The target is a putative EIIA component of a bacterial phosphoenolpyruvate-dependent sugar phosphotransferase system. Its site combines a largely nonpolar helical surface with neighboring loops and several positively charged side chains.

Target sequence: MGISENGESFGELIEHGGIYYKVPGANPKEALTALIGFLPRQEAIQNETLLNAVLEREALMSTSIGRGIALPHPRNPAVSKSEDQFAALAFLEHPVDWNALDGRPVDTLILIVSASAKLHLHTLSKITFFCQQDAFLKLLKKRVPKEDIIKFIKDTERDWK

The starting minibinder has 65 residues and meets this site with two helices: MTERERRIAETKRLFSRLLDRVEREPDPAVLYEDGFRAVLRAFKAAETGDVAKFDEAMEELRRLL

Predicted starting complex, target first:
């Protein structure tokens, strides 16, 4: 196992899915369509299937977590193998109304695609911890280069106990 | 250990048990959706020092176990 017995790290998931700047779209459907269209080629799931699953989940309840961040994800595991999991960080070109409880438009997405409910909960919960860290939010607000974001995530994960 | 650190550690402990619970659940979507939101609320409350909200989040996490 190259990572842990519980699957890939958040930093590795982001390396797999990528970090995208100035992602267009005036509403969640347009923004998610654009983001999914930018993803590296995925043999484990077709873009249309992923988009529909993510939109179906979003329709149940907004995935916004406040502070301008949303965590779009399928309701059920969308891939079957842990090596096919990924996360994609997107900085939106324009803030988008995502029905956030804090009333703030969303300017940052972290798309999460997991192979199991356990891995999904693990990744989601770790991201919510990161999003309480002022240092992480500062990097996101500044739209820093992807290498700096990935380094921060990996360094912080080493200290997660 | 500060109260913030204690609450973060407590949240991580319950979260670890919830991971095991989700793994055993045949239809886990509601469980992990409710679980991550409770974890989010617990981490927020620990950062702000809001004891009442922290206790509410911990009660929710325990109910999910």
């Amino acid at each position: 196992m190259g990572i842990s017995e519980n699957g890939e790290s958040f930093g590795e998931l982001i390396e797999h899915g990528g970090i995208y700047y100035k992602v267009p779209g005036a509403n969640p459907k347009e923004a998610l369509t654009a983001l999914i269209g930018f993803l590296p080629r995925q043999e484990a799931i077709q873009n249309e299937t992923l988009l529909n699953a993510v939109l179906e989940r979003e329709a149940l309840m907004s995935t916004s977590i406040g502070r301008g961040i949303a965590l779009p994800h399928p309701r059920n595991p969308a891939v079957s193998k842990s090596e096919d999991q990924f996360a994609a960080l997107a900085f939106l070109e324009h803030p988008v109304d995502w029905n956030a409880l804090d009333g703030r438009p969303v300017d940052t997405l972290i798309l999460i695609v997991s192979a199991s409910a356990k891995l999904h909960l693990h990744t989601l919960s770790k991201i919510t911890f990161f999003c309480q860290q002022d240092a992480f939010l500062k990097l996101l607000k500044k739209r820093v280069p992807k290498e700096d974001i990935i380094k921060f995530i990996k360094d912080t994960e080493r200290d997660w106990k | 250990m500060t109260e913030r650190e204690r609450r973060i550690a407590e949240t991580k402990r319950l979260f670890s048990r919830l991971l095991d619970r989700v793994e055993r659940e045949p239809d886990p979507a509601v469980l992990y959706e409710d679980g991550f939101r409770a974890v989010l609320r617990a981490f927020k409350a620990a950062e702000t020092g809001d004891v009442a909200k922290f206790d509410e989040a911990m009660e929710e996490l325990r109910r999910l176990l």

All structures and binding effects here are computed predictions rather than laboratory measurements. Each trial is compared with the parent sequence, meaning the best design up to that point.

Binder Phe36, on the second helix, rests against target Leu124 and Thr128. Is the Phe36 to Tyr variant predicted to bind more strongly? Yes, much more strongly, and it becomes the parent sequence. Tyrosine keeps the Leu124 contact and trades Thr128 for target His73. A ring with a polar group may suit this partly polar spot.

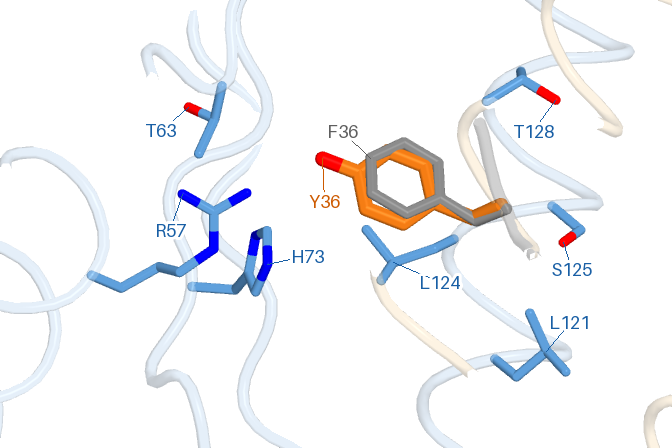
Phe36 to Tyr, with the old side chain gray, the new one orange, and target residues including His73, Leu124 and Thr128 blue. Here and below, any dashes link polar atoms that lie close in one sampled model; some don't hold up in repeat predictions, and the text doesn't count them.

Binder Leu18 touches target Leu121, and binder Ala29 touches target Arg75. On a budget that covers only improvements, does Leu18 to Glu with Ala29 to Glu qualify? It doesn't; predicted binding falls sharply. The binder sits differently, with Glu29 forming a salt bridge to Arg75 and a hydrogen bond to target Asn76, while Glu18 finds no lasting partner. Losing nonpolar contact may outweigh those gains, though the replacements aren't tested separately.

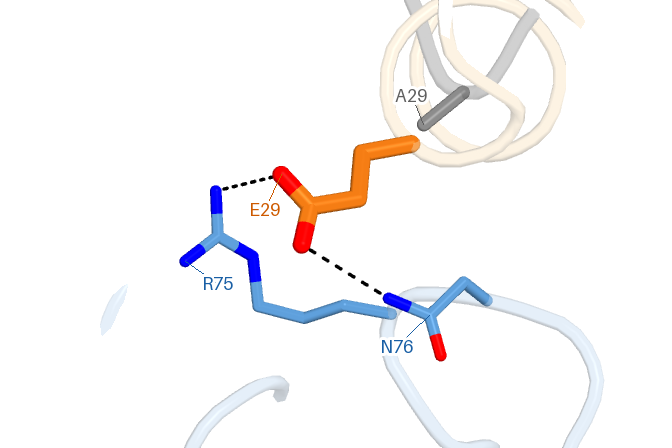
Ala29 to Glu beside target Arg75 and Asn76.

Binder Glu33 makes a salt bridge with target Arg57 and a hydrogen bond with target His73, one turn from where Ala29 meets Arg75. What do Ala29 to Ser and Glu33 to Thr together do to binding? They are predicted to impair it severely. The variant cannot be placed reliably on the target. Threonine lacks glutamate's charge and reach, a plausible cause, but serine may contribute too.

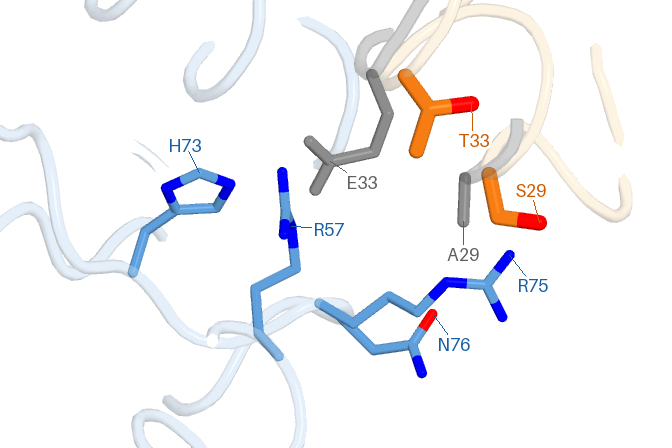
Glu33 to Thr and Ala29 to Ser, overlaid on the parent's pose near target Arg57, His73 and Arg75.

On the binder's first helix, Glu23 forms a salt bridge with target Lys118. Does Glu23 to Arg make a better binder? No, a far worse one in the prediction, with no dependable binding arrangement. The likely reason is that an attractive charge pair becomes a repulsive one.

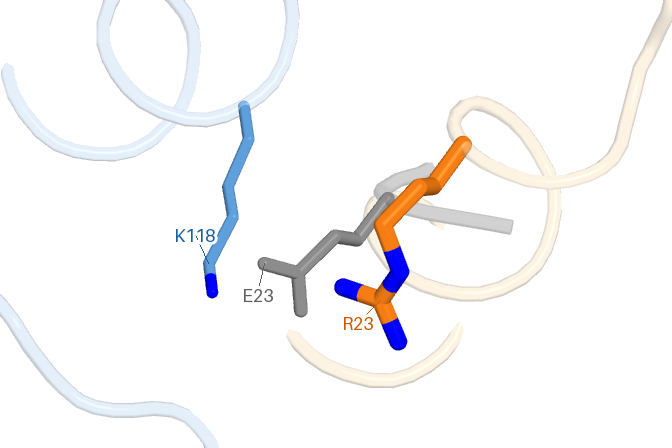
Glu23 to Arg next to target Lys118.

Binder Phe15 lies against target Leu121, His122 and Ser125. Is the Phe15 to Gly variant a poorer binder than the parent sequence? Yes, it is predicted to be much poorer, and its position on the target is uncertain. Glycine removes the side chain, probably leaving a gap and loosening the helix.

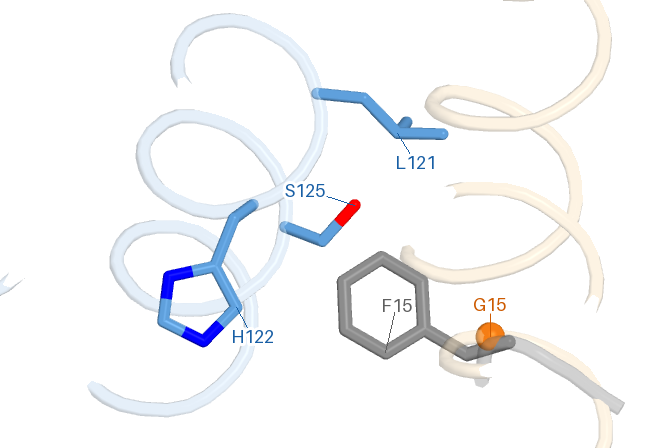
Phe15 to Gly, overlaid on the parent's pose by target Leu121, His122 and Ser125.

Binder Lys12 leans on target Trp160. Is Lys12 to Glu predicted to strengthen binding? No, binding appears far weaker, and no trustworthy complex emerges. Lysine's long, positively tipped chain can lie favorably along an aromatic ring, which the shorter, negative glutamate probably cannot match.

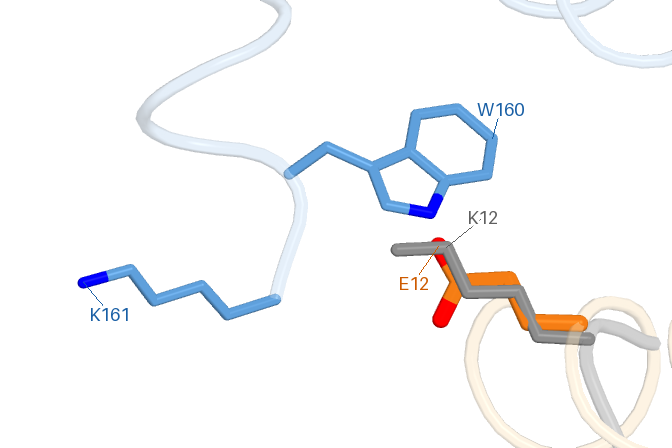
Lys12 to Glu, overlaid on the parent's pose near target Trp160 and Lys161.

Binder Phe43 nestles against target Phe129 and Trp160. If only gains are worth paying for, does Phe43 to Met qualify? It doesn't; computed binding drops steeply, leaving the new contacts unclear. Methionine is also nonpolar, so this aromatic patch may need the flat, rigid shape of a ring.

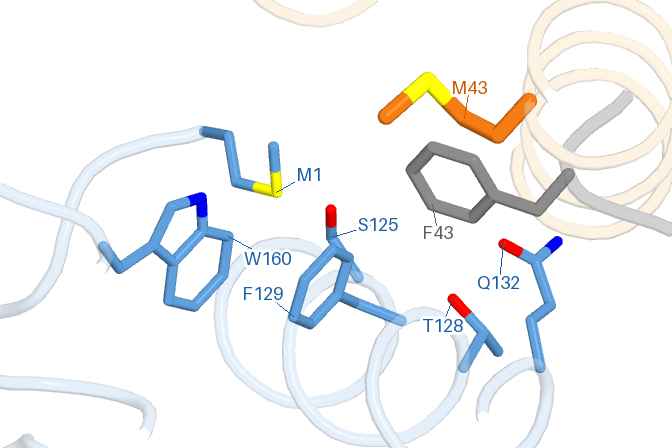
Phe43 to Met among target Thr128, Phe129, Gln132 and Trp160.

Binder Arg37 touches target Met61 and sits close to another positive charge, target Arg57. How does Arg37 to Phe affect binding? It greatly impairs predicted binding, and the binder finds no convincing placement. Removing the charge might seem helpful, but a rigid, nonpolar ring may fit poorly beside this loop.

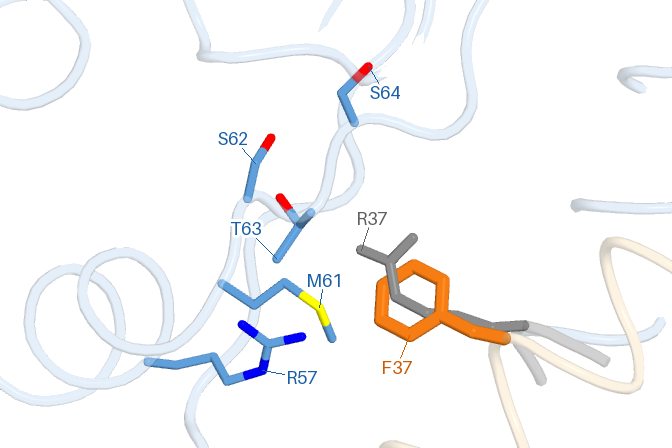
Arg37 to Phe near target Arg57 and the loop from Met61 to Ser64.

Binder Phe15 and Leu18 both cover target Leu121, with Phe15 also reaching His122 and Ser125. Does Phe15 to Tyr plus Leu18 to Phe improve the binder? No, it is predicted to be much worse, with an unresolved binding geometry. Two enlarged side chains may crowd the same patch, though neither can be blamed alone.

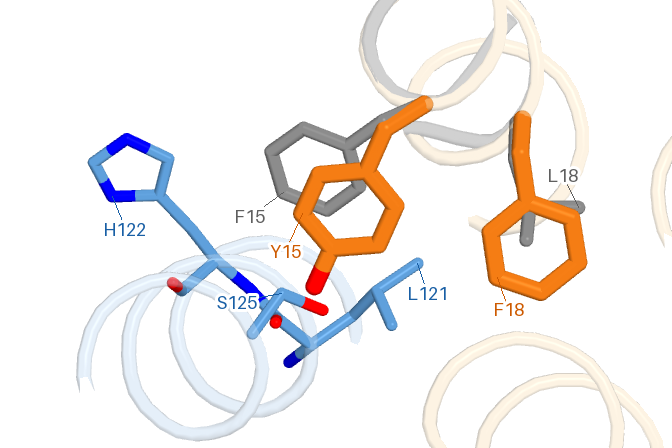
Phe15 to Tyr and Leu18 to Phe, overlaid on the parent's pose at target Leu121, His122 and Ser125.

The parent sequence still has Arg37 against target Met61 and near Arg57. Does Arg37 to His give a poorer binder? Yes, a far poorer one by prediction. Histidine retains the Met61 contact and sheds the like-charge pairing, so the contacts don't explain the loss.

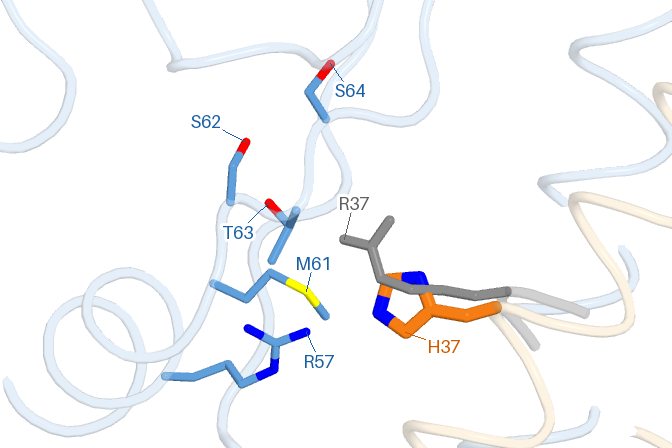
Arg37 to His beside target Arg57, Met61 and Ser62.

Binder Glu33 remains paired with target Arg57 and His73. Is the Glu33 to Gly variant expected to bind more strongly? No, it appears to bind much more weakly, and cannot be positioned with confidence. Glycine can supply neither the salt bridge nor the side-chain hydrogen bond, and may also destabilize the helix.

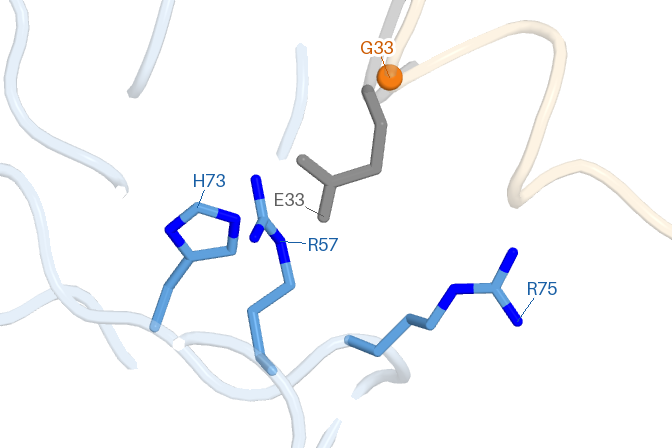
Glu33 to Gly, overlaid on the parent's pose near target Arg57, His73 and Arg75.

Back on the first helix, binder Phe15 contacts target Leu121, His122 and Ser125. Does Phe15 to Leu earn a place in a budget reserved for stronger binders? It does; predicted binding rises sharply, and the replacement joins Tyr36 in the parent sequence. Leucine keeps Leu121 and Ser125 and exchanges His122 for target Trp160, while binder Val22 loses touch with Leu121. A medium-sized nonpolar side chain probably fits best, filling space that glycine leaves empty with less bulk than a ring.

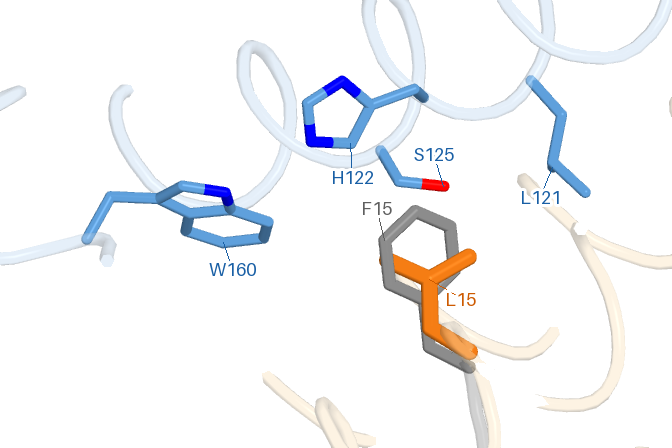
Phe15 to Leu among target Leu121, His122, Ser125 and Trp160.

Binder Ala29 meets target Arg75, while binder Tyr36 meets target His73 and Leu124. What is the effect of Ala29 to Gln with Tyr36 to His? Essentially none on predicted binding, so the parent sequence stays. Gln29 adds a hydrogen bond to target Asn76, and His36 gives up His73 but bonds to target Thr128. Among other shifts, binder Glu33 gains a salt bridge to Arg75 and loses its hydrogen bond to His73. The gains and losses may cancel.

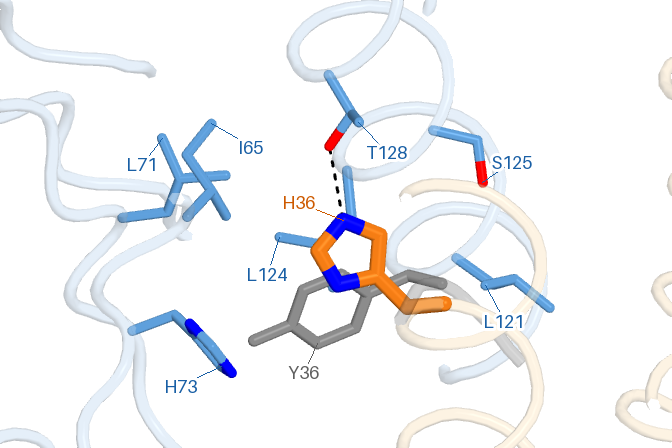
Tyr36 to His near target His73, Leu124 and Thr128.

Binder Glu33 offers its negative charge to target Arg57 and a hydrogen bond to His73. Does Glu33 to Lys make a better binder? No, the modelled binding is far worse, with no clear docking position. Lysine probably repels Arg57, and all the replacements tried here are consistent with a need for glutamate's charge and reach.

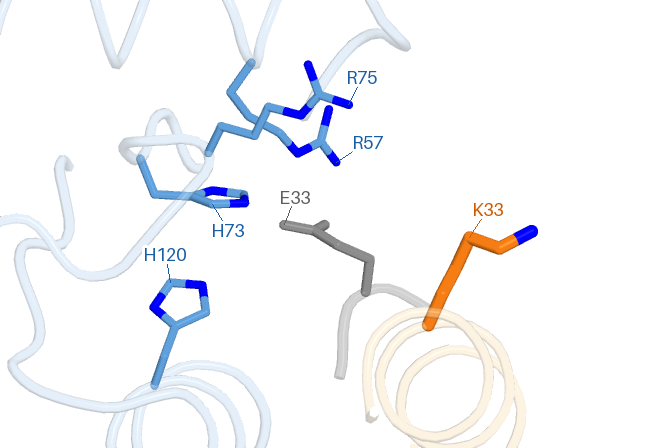
Glu33 to Lys near target Arg57, His73, Arg75 and His120.

Binder Tyr32 touches target Arg75, Ala117, His120 and Leu121 and hydrogen-bonds to the Arg75 backbone, while binder Tyr36 rests on His73 and Leu124. Does Tyr32 to Val with Tyr36 to Trp give a poorer binder than the parent sequence? No, it is predicted to be better, and both replacements are kept. Val32 retains only Ala117 and Leu121, but Trp36 adds target Thr63, Ile65 and Leu71, plus a hydrogen bond to Thr128. Binder Arg4 and Arg37 also gain hydrogen bonds, to target Gln133 and the Ser62 backbone respectively. The larger ring may fill its pocket better while valine makes room, though their contributions cannot be separated.

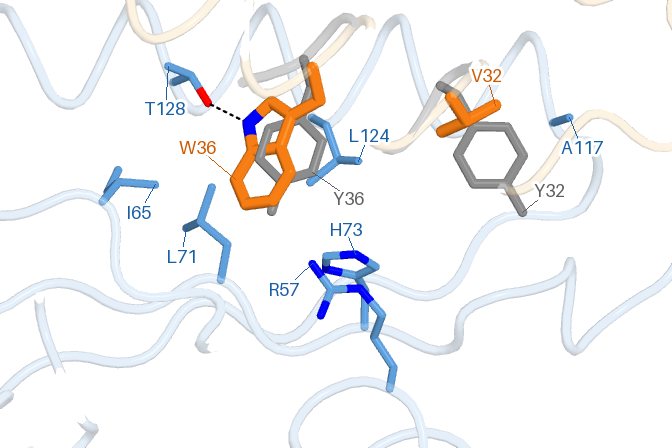
Tyr36 to Trp and Tyr32 to Val with target Ile65, Leu71, His73, Ala117, Leu124 and Thr128.

Binder Ala29 still sits against target Arg75. Is Ala29 to Asp predicted to tighten binding? No, it appears comparable, and alanine stays. Aspartate keeps the contact and adds a hydrogen bond to target Asn76, which may only repay the cost of giving up bonds to water.

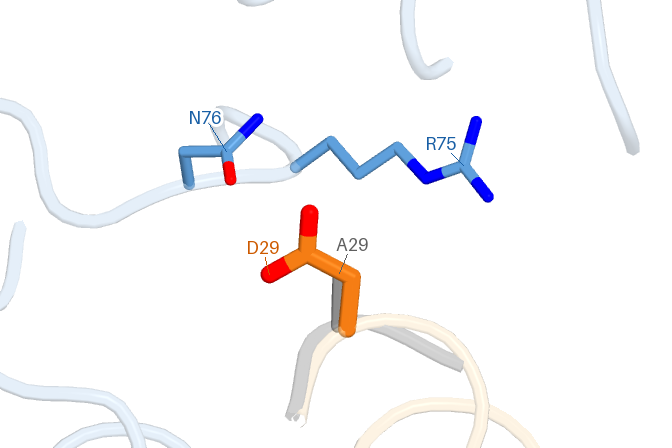
Ala29 to Asp beside target Arg75 and Asn76.

The best design overall carries Phe15 to Leu, Tyr32 to Val and Phe36 to Trp. Its interface is modelled with confidence, and it is predicted to bind far better than the start.

Final sequence: MTERERRIAETKRLLSRLLDRVEREPDPAVLVEDGWRAVLRAFKAAETGDVAKFDEAMEELRRLL

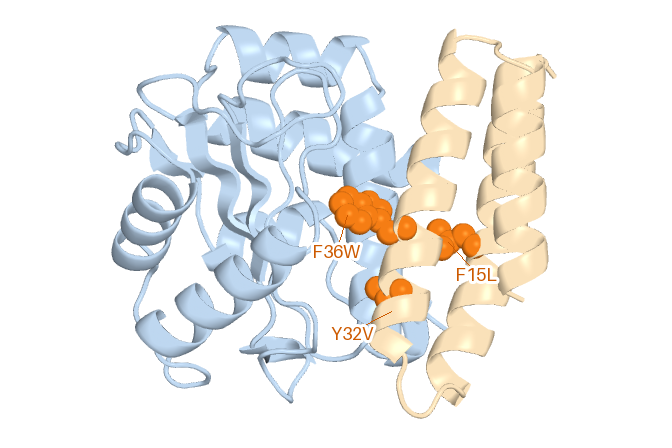
The final complex, with the target pale blue, the binder pale orange, and side chains that differ from the start as orange spheres.

For this target, the predictions favor a closely fitted nonpolar center. On the binder, that means leucines at 15 and 18 over target Leu121, and phenylalanine at 43 against target Phe129 and Trp160. Position 36 favors a ring with a polar group, doing best as tryptophan alongside valine at 32.

Around that center, they favor keeping binder Glu23 opposite target Lys118, Glu33 opposite Arg57 and His73, Lys12 against Trp160, and Arg37 beside the Ser62 loop. Extra hydrogen bonds from binder position 29 bring no evident gain. The changes to avoid are charge reversals at 12, 23 or 33, glycine at 15 or 33, rings at 37, methionine at 43, and probably charge or extra bulk over target Leu121.